Q: A glutamate on one helix of the target, a bacterial polymerase beta nucleotidyltransferase domain-containing protein, meets both CDR1 and CDR3 of a designed nanobody.

The target sequence is: MSVTEPLKEISARYNLGAVYAFGSRATEVVSQVYGEATSPQFPESDVDIGVQPLPGHRLTAQERVRFSIELEDLLGVGRVDLVVLPEADPFLALDVIRGELLCCADADAQAEDELYVLRRAGDLAPYARERWQLILSGETR

The starting nanobody is: QLQLVESGGGLVQAGGSMRLSCAASRNVGNYFTGWHRQAPGKQRELVAKIFLDSTSYADSVKGRFTISRDNTKNTVYLQMNSLKVEDTAVYYCAAFRLSTMKEYWGQGTQVTVSS

The predicted pose of the binder on its target:
Amino acid sequence: MSVTEPLKEISARYNLGAVYAFGSRATEVVSQVYGEATSPQFPESDVDIGVQPLPGHRLTAQERVRFSIELEDLLGVGRVDLVVLPEADPFLALDVIRGELLCCADADAQAEDELYVLRRAGDLAPYARERWQLILSGETR
Amino acid sequence: QLQLVESGGGLVQAGGSMRLSCAASRNVGNYFTGWHRQAPGKQRELVAKIFLDSTSYADSVKGRFTISRDNTKNTVYLQMNSLKVEDTAVYYCAAFRLSTMKEYWGQGTQVTVSS
Repeated sequence: MSVTEPLKEISARYNLGAVYAFGSRATEVVSQVYGEATSPQFPESDVDIGVQPLPGHRLTAQERVRFSIELEDLLGVGRVDLVVLPEADPFLALDVIRGELLCCADADAQAEDELYVLRRAGDLAPYARERWQLILSGETR
Repeated sequence: QLQLVESGGGLVQAGGSMRLSCAASRNVGNYFTGWHRQAPGKQRELVAKIFLDSTSYADSVKGRFTISRDNTKNTVYLQMNSLKVEDTAVYYCAAFRLSTMKEYWGQGTQVTVSS
């Protein structure tokens, strides 16, 4: 059974422009949201959720807790680990948008937000790649 | 997984019109979407693509074909007017996600233009 409409309603109450599932469970979560498969029980598994607030909006600490509980109830999962995209570093934000979009308020605005994340991460990717090579090698050259 | 299903193909007389539809299983507003075609014995070619407000067309179809989308229905359309025998091909819907570099393709729909 699809829960796309309840999810959109929750998202709107918290002034969110987009909601993502990311991480190892993203594919299972998006299939559950669209009613495309029987979802396995997740009684002990965390679900990684990313959100993009609408322009000019923020989530208070209380709102984050309430939103997470509403999503836990909706998805039938034990815990939602929440990332708020404007607060995430560029590579965490990239991980979020490479996941699965669960809903959005305006498809074009959401697509523009993804372009912004890609540009931030793209501007940093060559630098990050160089640092990873130095760390992994354990050598000073 | 994102699924794309084409419909609207078939047989049409030269000079006629036809509209292809590509139904996506999920929102594709954050994808480049478009239509490709492959005529017998030829390489697959881009026909039209759309992302946000931007559209692009192959020279051979410019002025005759129009790509559009309806995000509320997760559907991309190709309106084909003034059809020519040369437009005979299998038409494929495709979506490309920039964040993952992944491509998604439909199974194709046959368009046959007869004289």

How are its mutants judged?

A: Each is compared with the parent, the best design so far. All structures and changes in binding are computed, and none is measured. Numbering runs sequentially along each chain, without an antibody scheme.

Q: What do the nanobody replacements N30H and F51V do together?

A: Predicted affinity falls sharply. In the parent, N30 in CDR1 lies against target Q110, A111 and E114 and hydrogen-bonds to that glutamate, while F51 in CDR2 covers target A111 and L115. The mutant cannot be placed reliably, and neither replacement can be blamed alone.

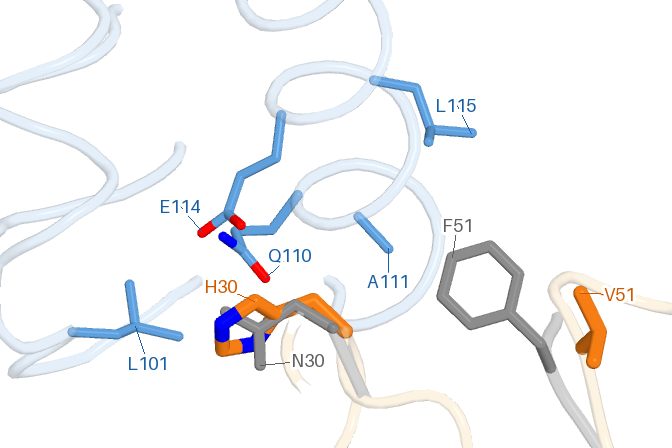
N30H and F51V are laid onto the parent's pose, with old side chains gray, new ones orange and target residues, including A111, E114 and L115, blue. The close-ups each come from a single predicted structure, whose polar contacts are dashed; the discussion ignores those that don't recur across predictions.

Q: What about R97H in CDR3?

A: It ranks far worse. Binder R97 hydrogen-bonds to the backbone of target I97 and G99 and forms a salt bridge with E114. The mutant's pose is uncertain, but histidine is probably too short to reach that backbone.

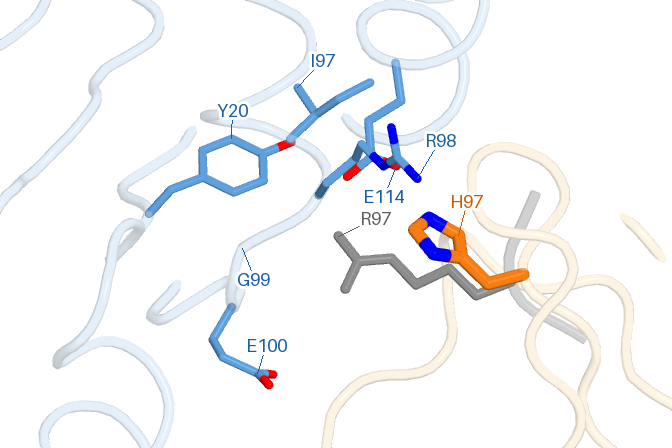
R97H is overlaid near target I97, G99 and E114.

Q: And R26K in CDR1?

A: Predicted binding is greatly reduced. Binder R26 rests on target V30 and Y34 and forms salt bridges with E36 and E100. Lysine keeps the charge yet yields no dependable pose, which suggests that arginine's broad, flat tip matters here.

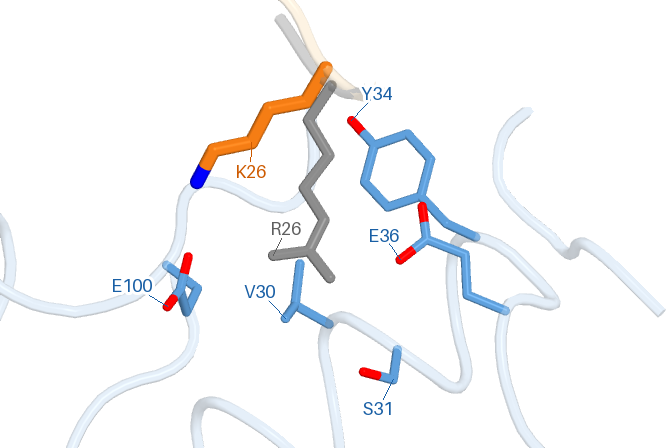
R26K is overlaid near target V30, Y34, E36 and E100.

Q: How does R26T fare with T100W?

A: Predicted affinity is lower. Threonine loses the arginine's contacts, while W100 in CDR3 still touches target R98 and adds a hydrogen bond to its backbone. The nanobody shifts: its N30 trades target E114 for E100 and L101, and its F51 trades L115 for L101. The two replacements' effects cannot be separated.

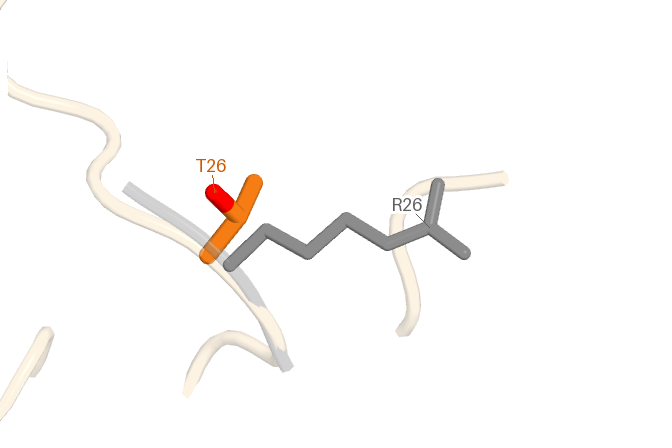
R26T is shown in the mutant's pose, with no target residue close enough to draw.

Q: What happens with R97K?

A: Predicted binding is essentially unchanged, and the parent stays. Lysine keeps the hydrogen bonds to the backbone of target I97 and G99 but loses the salt bridge with E114. Reaching the backbone therefore seems to matter more than pairing with the glutamate.

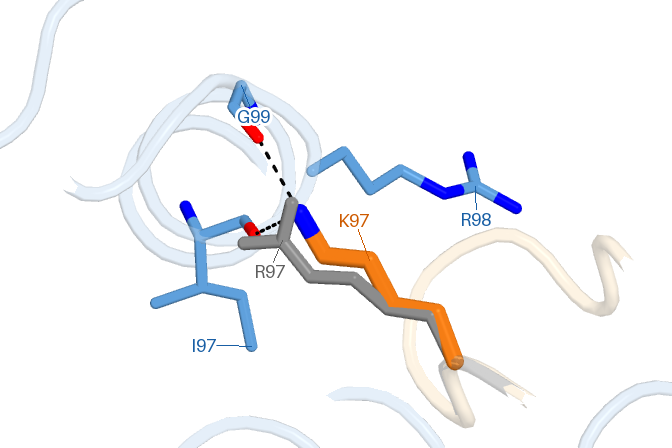
R97K appears beside target I97, R98 and G99.

Q: And L52R in CDR2?

A: This mutant ranks worse. Binder L52 sits against target D108, A111 and E112. A positive charge might seem suited to those acidic neighbours, but no reliable pose emerges, so the contacts leave the loss unexplained.

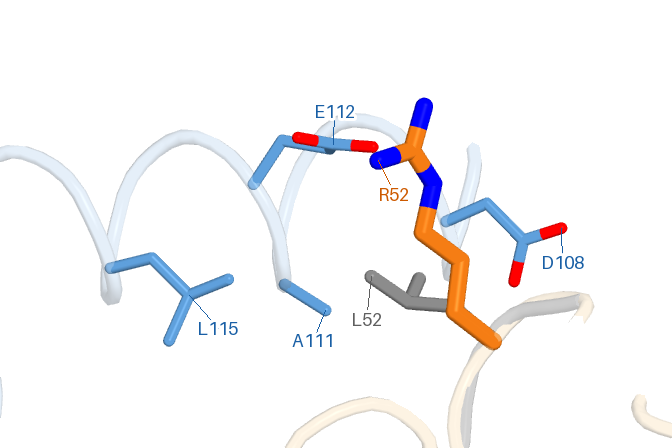
L52R is overlaid near target D108, A111 and E112.

Q: What does N30K do?

A: Predicted affinity drops steeply, and the mutant has no trustworthy placement. Lysine could in principle pair with target E114, but it may be too long for the space asparagine occupies beside Q110 and A111.

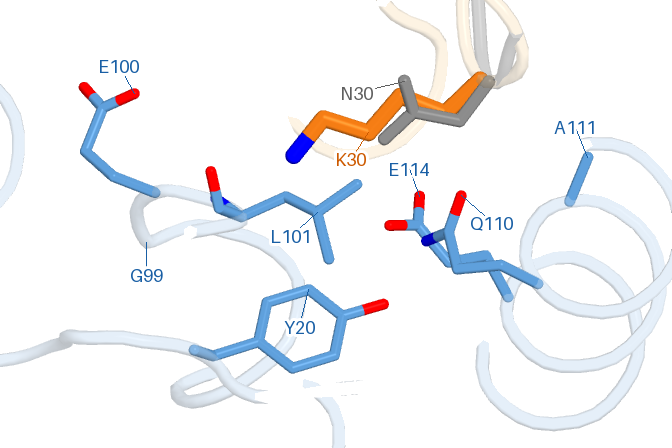
N30K is overlaid near target Q110, A111 and E114.

Q: How about R26V?

A: It is far inferior by the score. No pose is dependable, but short, uncharged valine cannot form salt bridges with target E36 and E100, and probably cannot reach V30 and Y34.

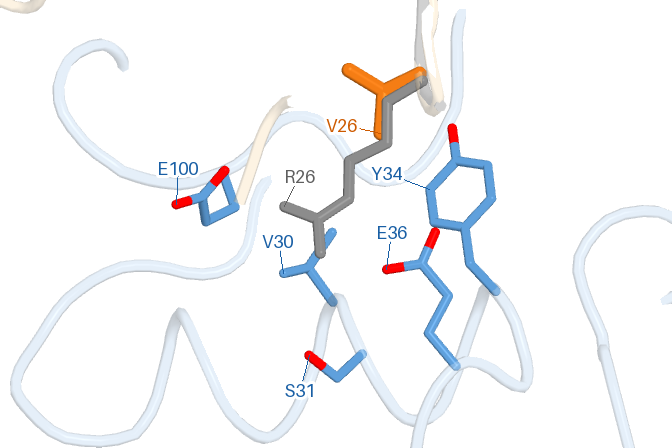
R26V is overlaid near target V30, Y34, E36 and E100.

Q: And R97S?

A: Predicted affinity is much lower, with the pose unresolved. Serine can donate a hydrogen bond, but presumably not across the distance that arginine and lysine span to target I97 and G99.

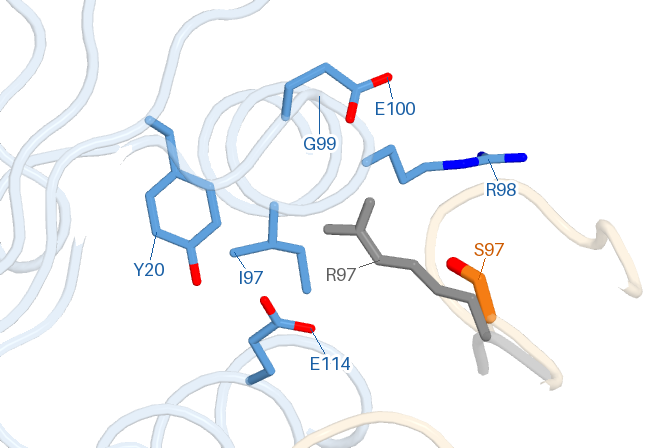
R97S is overlaid near target I97, G99 and E114.

Q: What comes of N30E?

A: Predicted binding is reduced. A neutral hydrogen-bond partner of target E114 becomes a longer, negative side chain. Crowding and repulsion are both plausible, though there is no firm pose to confirm either.

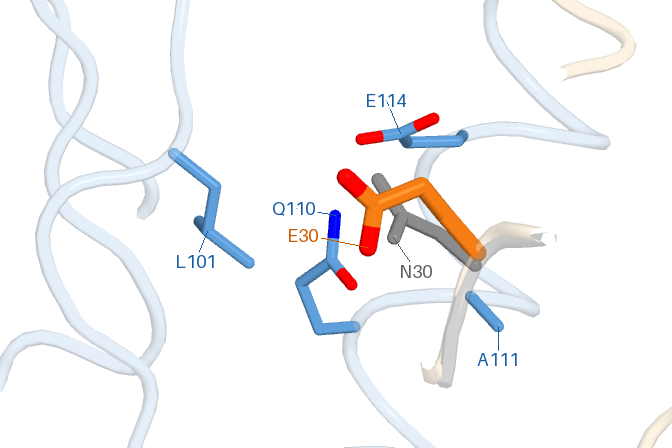
N30E is overlaid near target Q110, A111 and E114.

Q: What about L98I in CDR3?

A: Predicted affinity rises, and this mutant becomes the parent. Leucine only grazes target L115 and L118, whereas isoleucine settles against L115 and W132. Branching nearer the backbone may fit this hydrophobic surface better at the same size. Elsewhere, binder K49 gains contact with target L136, and binder L52 leaves A111.

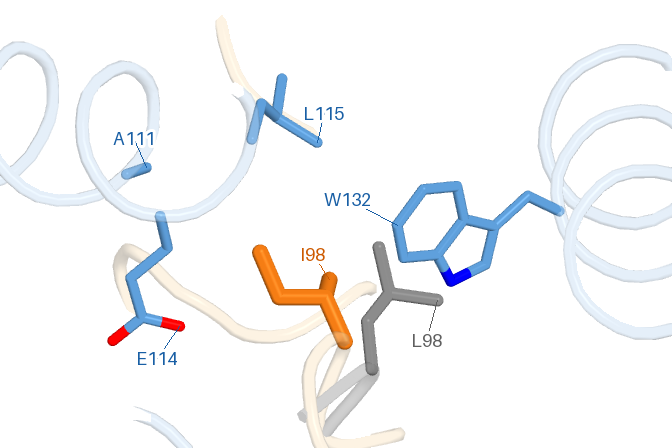
L98I appears with target A111, E114, L115 and W132.

Q: And F96L in the same loop?

A: It ranks better and is carried forward with L98I. Phenylalanine touches target I135, while leucine lies against R131, and binder F32 now reaches target A128. The smaller side chain may let the nanobody sit more snugly against this helix.

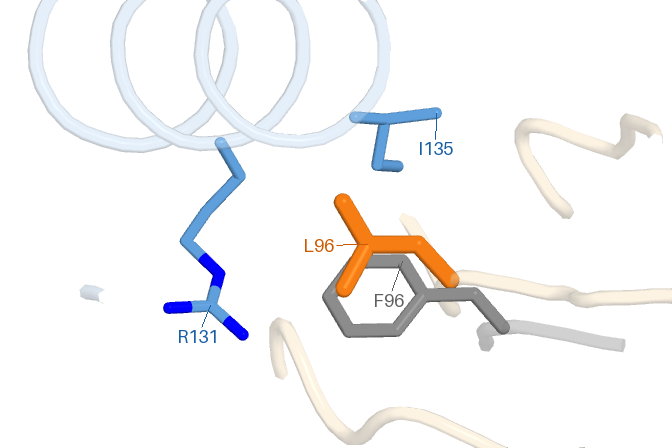
F96L appears with target R131 and I135.

Q: What does S99A do?

A: Predicted affinity falls. Alanine keeps this CDR3 position's packing against target I97 and R98 and its backbone hydrogen bond to R98, but lacks the hydroxyl that bonds to the backbone of I97. That is the likely cost, although binder F32 and M101 also lose target A128 and Y127, respectively. A regained salt bridge between binder R97 and target E114 does not compensate.

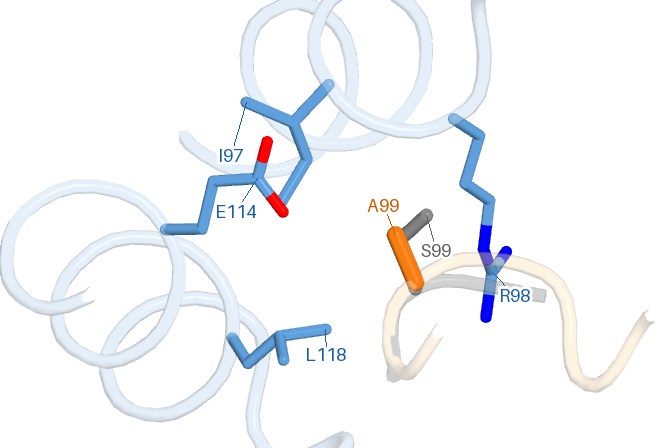
S99A appears with target I97, R98, E114 and L118.

Q: How do N27W and N30E fare together?

A: The pair ranks far worse. Binder N27 only brushes the target, while tryptophan rests on its L101, C104 and A107. Binder E30 touches target L101 and E114, but the hydrogen bond to E114 gives way to two negative charges side by side. Binder N71 also loses a hydrogen bond to target D108. N30E alone is unfavourable in an earlier parent, so it probably contributes, while tryptophan's share is unknown.

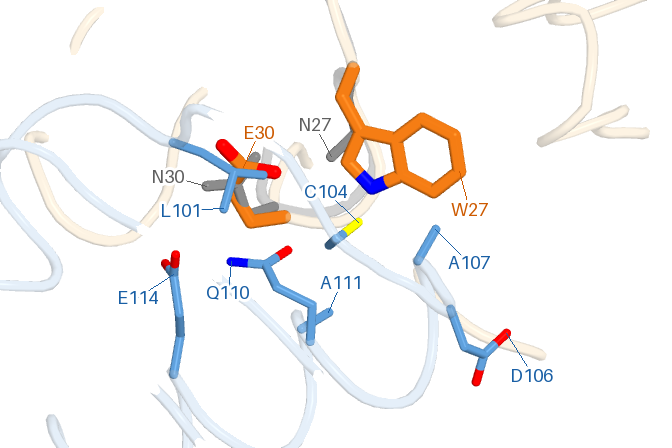
N27W and N30E appear with target L101, C104, A107 and E114.

Q: And S54E in CDR2?

A: Predicted binding is about the same, so the parent is kept. Neither serine nor glutamate makes lasting contact with the target. Binder M101 loses touch with target Y127 at no evident cost.

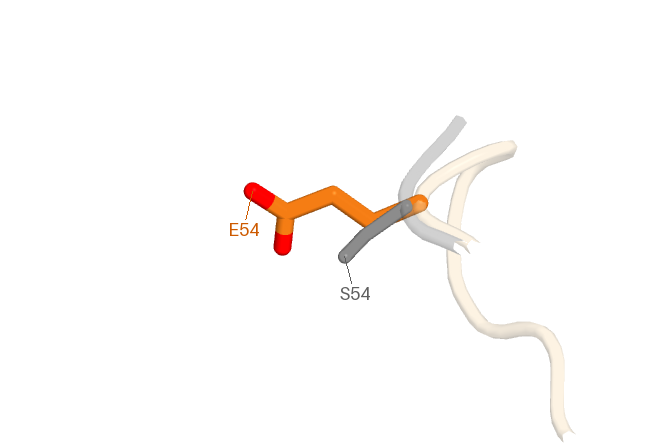
S54E is shown with no target residue close enough to draw.

Q: What about N30A with S54E?

A: Predicted binding is improved, and both replacements enter the parent. Binder A30 touches only target A111, giving up Q110 and the hydrogen bond to E114, while binder N27 now settles on target L101. Binder F32 and M101 lose target A128 and Y127, and binder E54 still has no steady partner. Since S54E alone is neutral, N30A is the likelier cause. A small side chain may let CDR1 seat better, which also fits the losses with lysine and glutamate there.

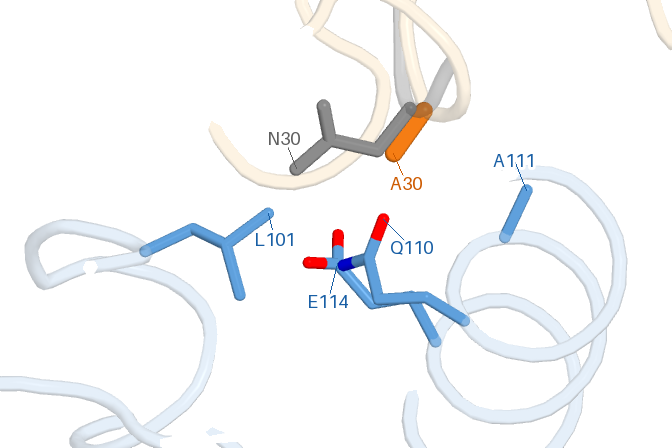
N30A appears with target L101, Q110, A111 and E114.

Q: What happens with L96F and I98L together?

A: Predicted affinity is lower with these starting residues restored. In this parent, binder L96 contacts target W132, and binder I98 contacts L115 and L118. Phenylalanine meets R131 instead, and leucine at 98 merely skims its neighbours, though binder A30 gains contact with target E114. Looser hydrophobic packing is a reasonable explanation, consistent with the earlier single replacements.

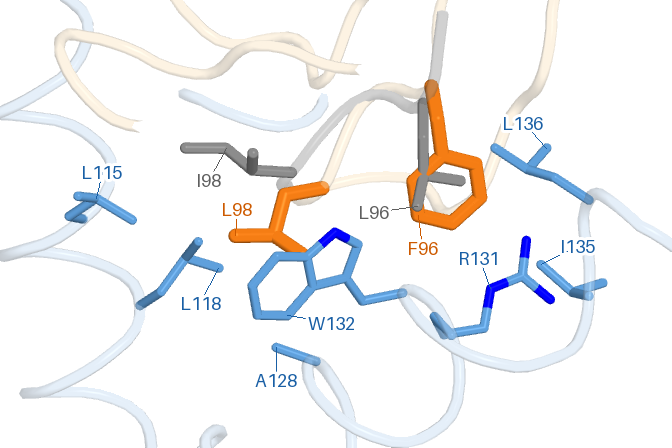
L96F and I98L appear with target L115, L118, R131 and W132.

Q: Which design ranks best overall?

A: The one carrying N30A, S54E, F96L and L98I. It ranks far better than the start, and its interface is predicted with confidence.

Its sequence is: QLQLVESGGGLVQAGGSMRLSCAASRNVGAYFTGWHRQAPGKQRELVAKIFLDETSYADSVKGRFTISRDNTKNTVYLQMNSLKVEDTAVYYCAALRISTMKEYWGQGTQVTVSS

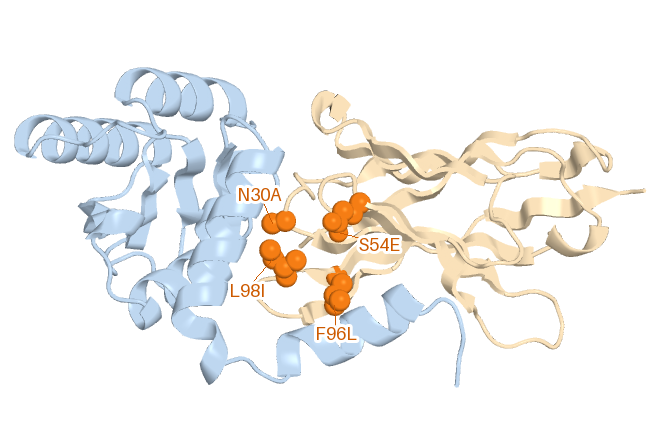
The whole complex shows the target in pale blue and the binder in pale orange, with side chains that differ from the start as orange spheres.

Q: What does this target want from a binder?

A: The predictions favour arginine at binder position 26, against target V30, Y34 and E36. They favour a long, positive hydrogen-bond donor at 97, either arginine or lysine, and serine at 99, both bonding to the target backbone around I97. Leucine at 96 and isoleucine at 98 suit the hydrophobic surface of target L115, L118 and W132, and alanine at 30 suits the space beside A111.

Binder F51 and L52 cover the target helix from D108 to L115, and framework R69 pairs with D108, though neither F51 nor R69 is varied alone. Position 54 accepts serine or glutamate. The predictions disfavour long or charged side chains at 30, short ones at 97, arginine at 52, removing the hydroxyl at 99, and giving up arginine at 26, even for lysine.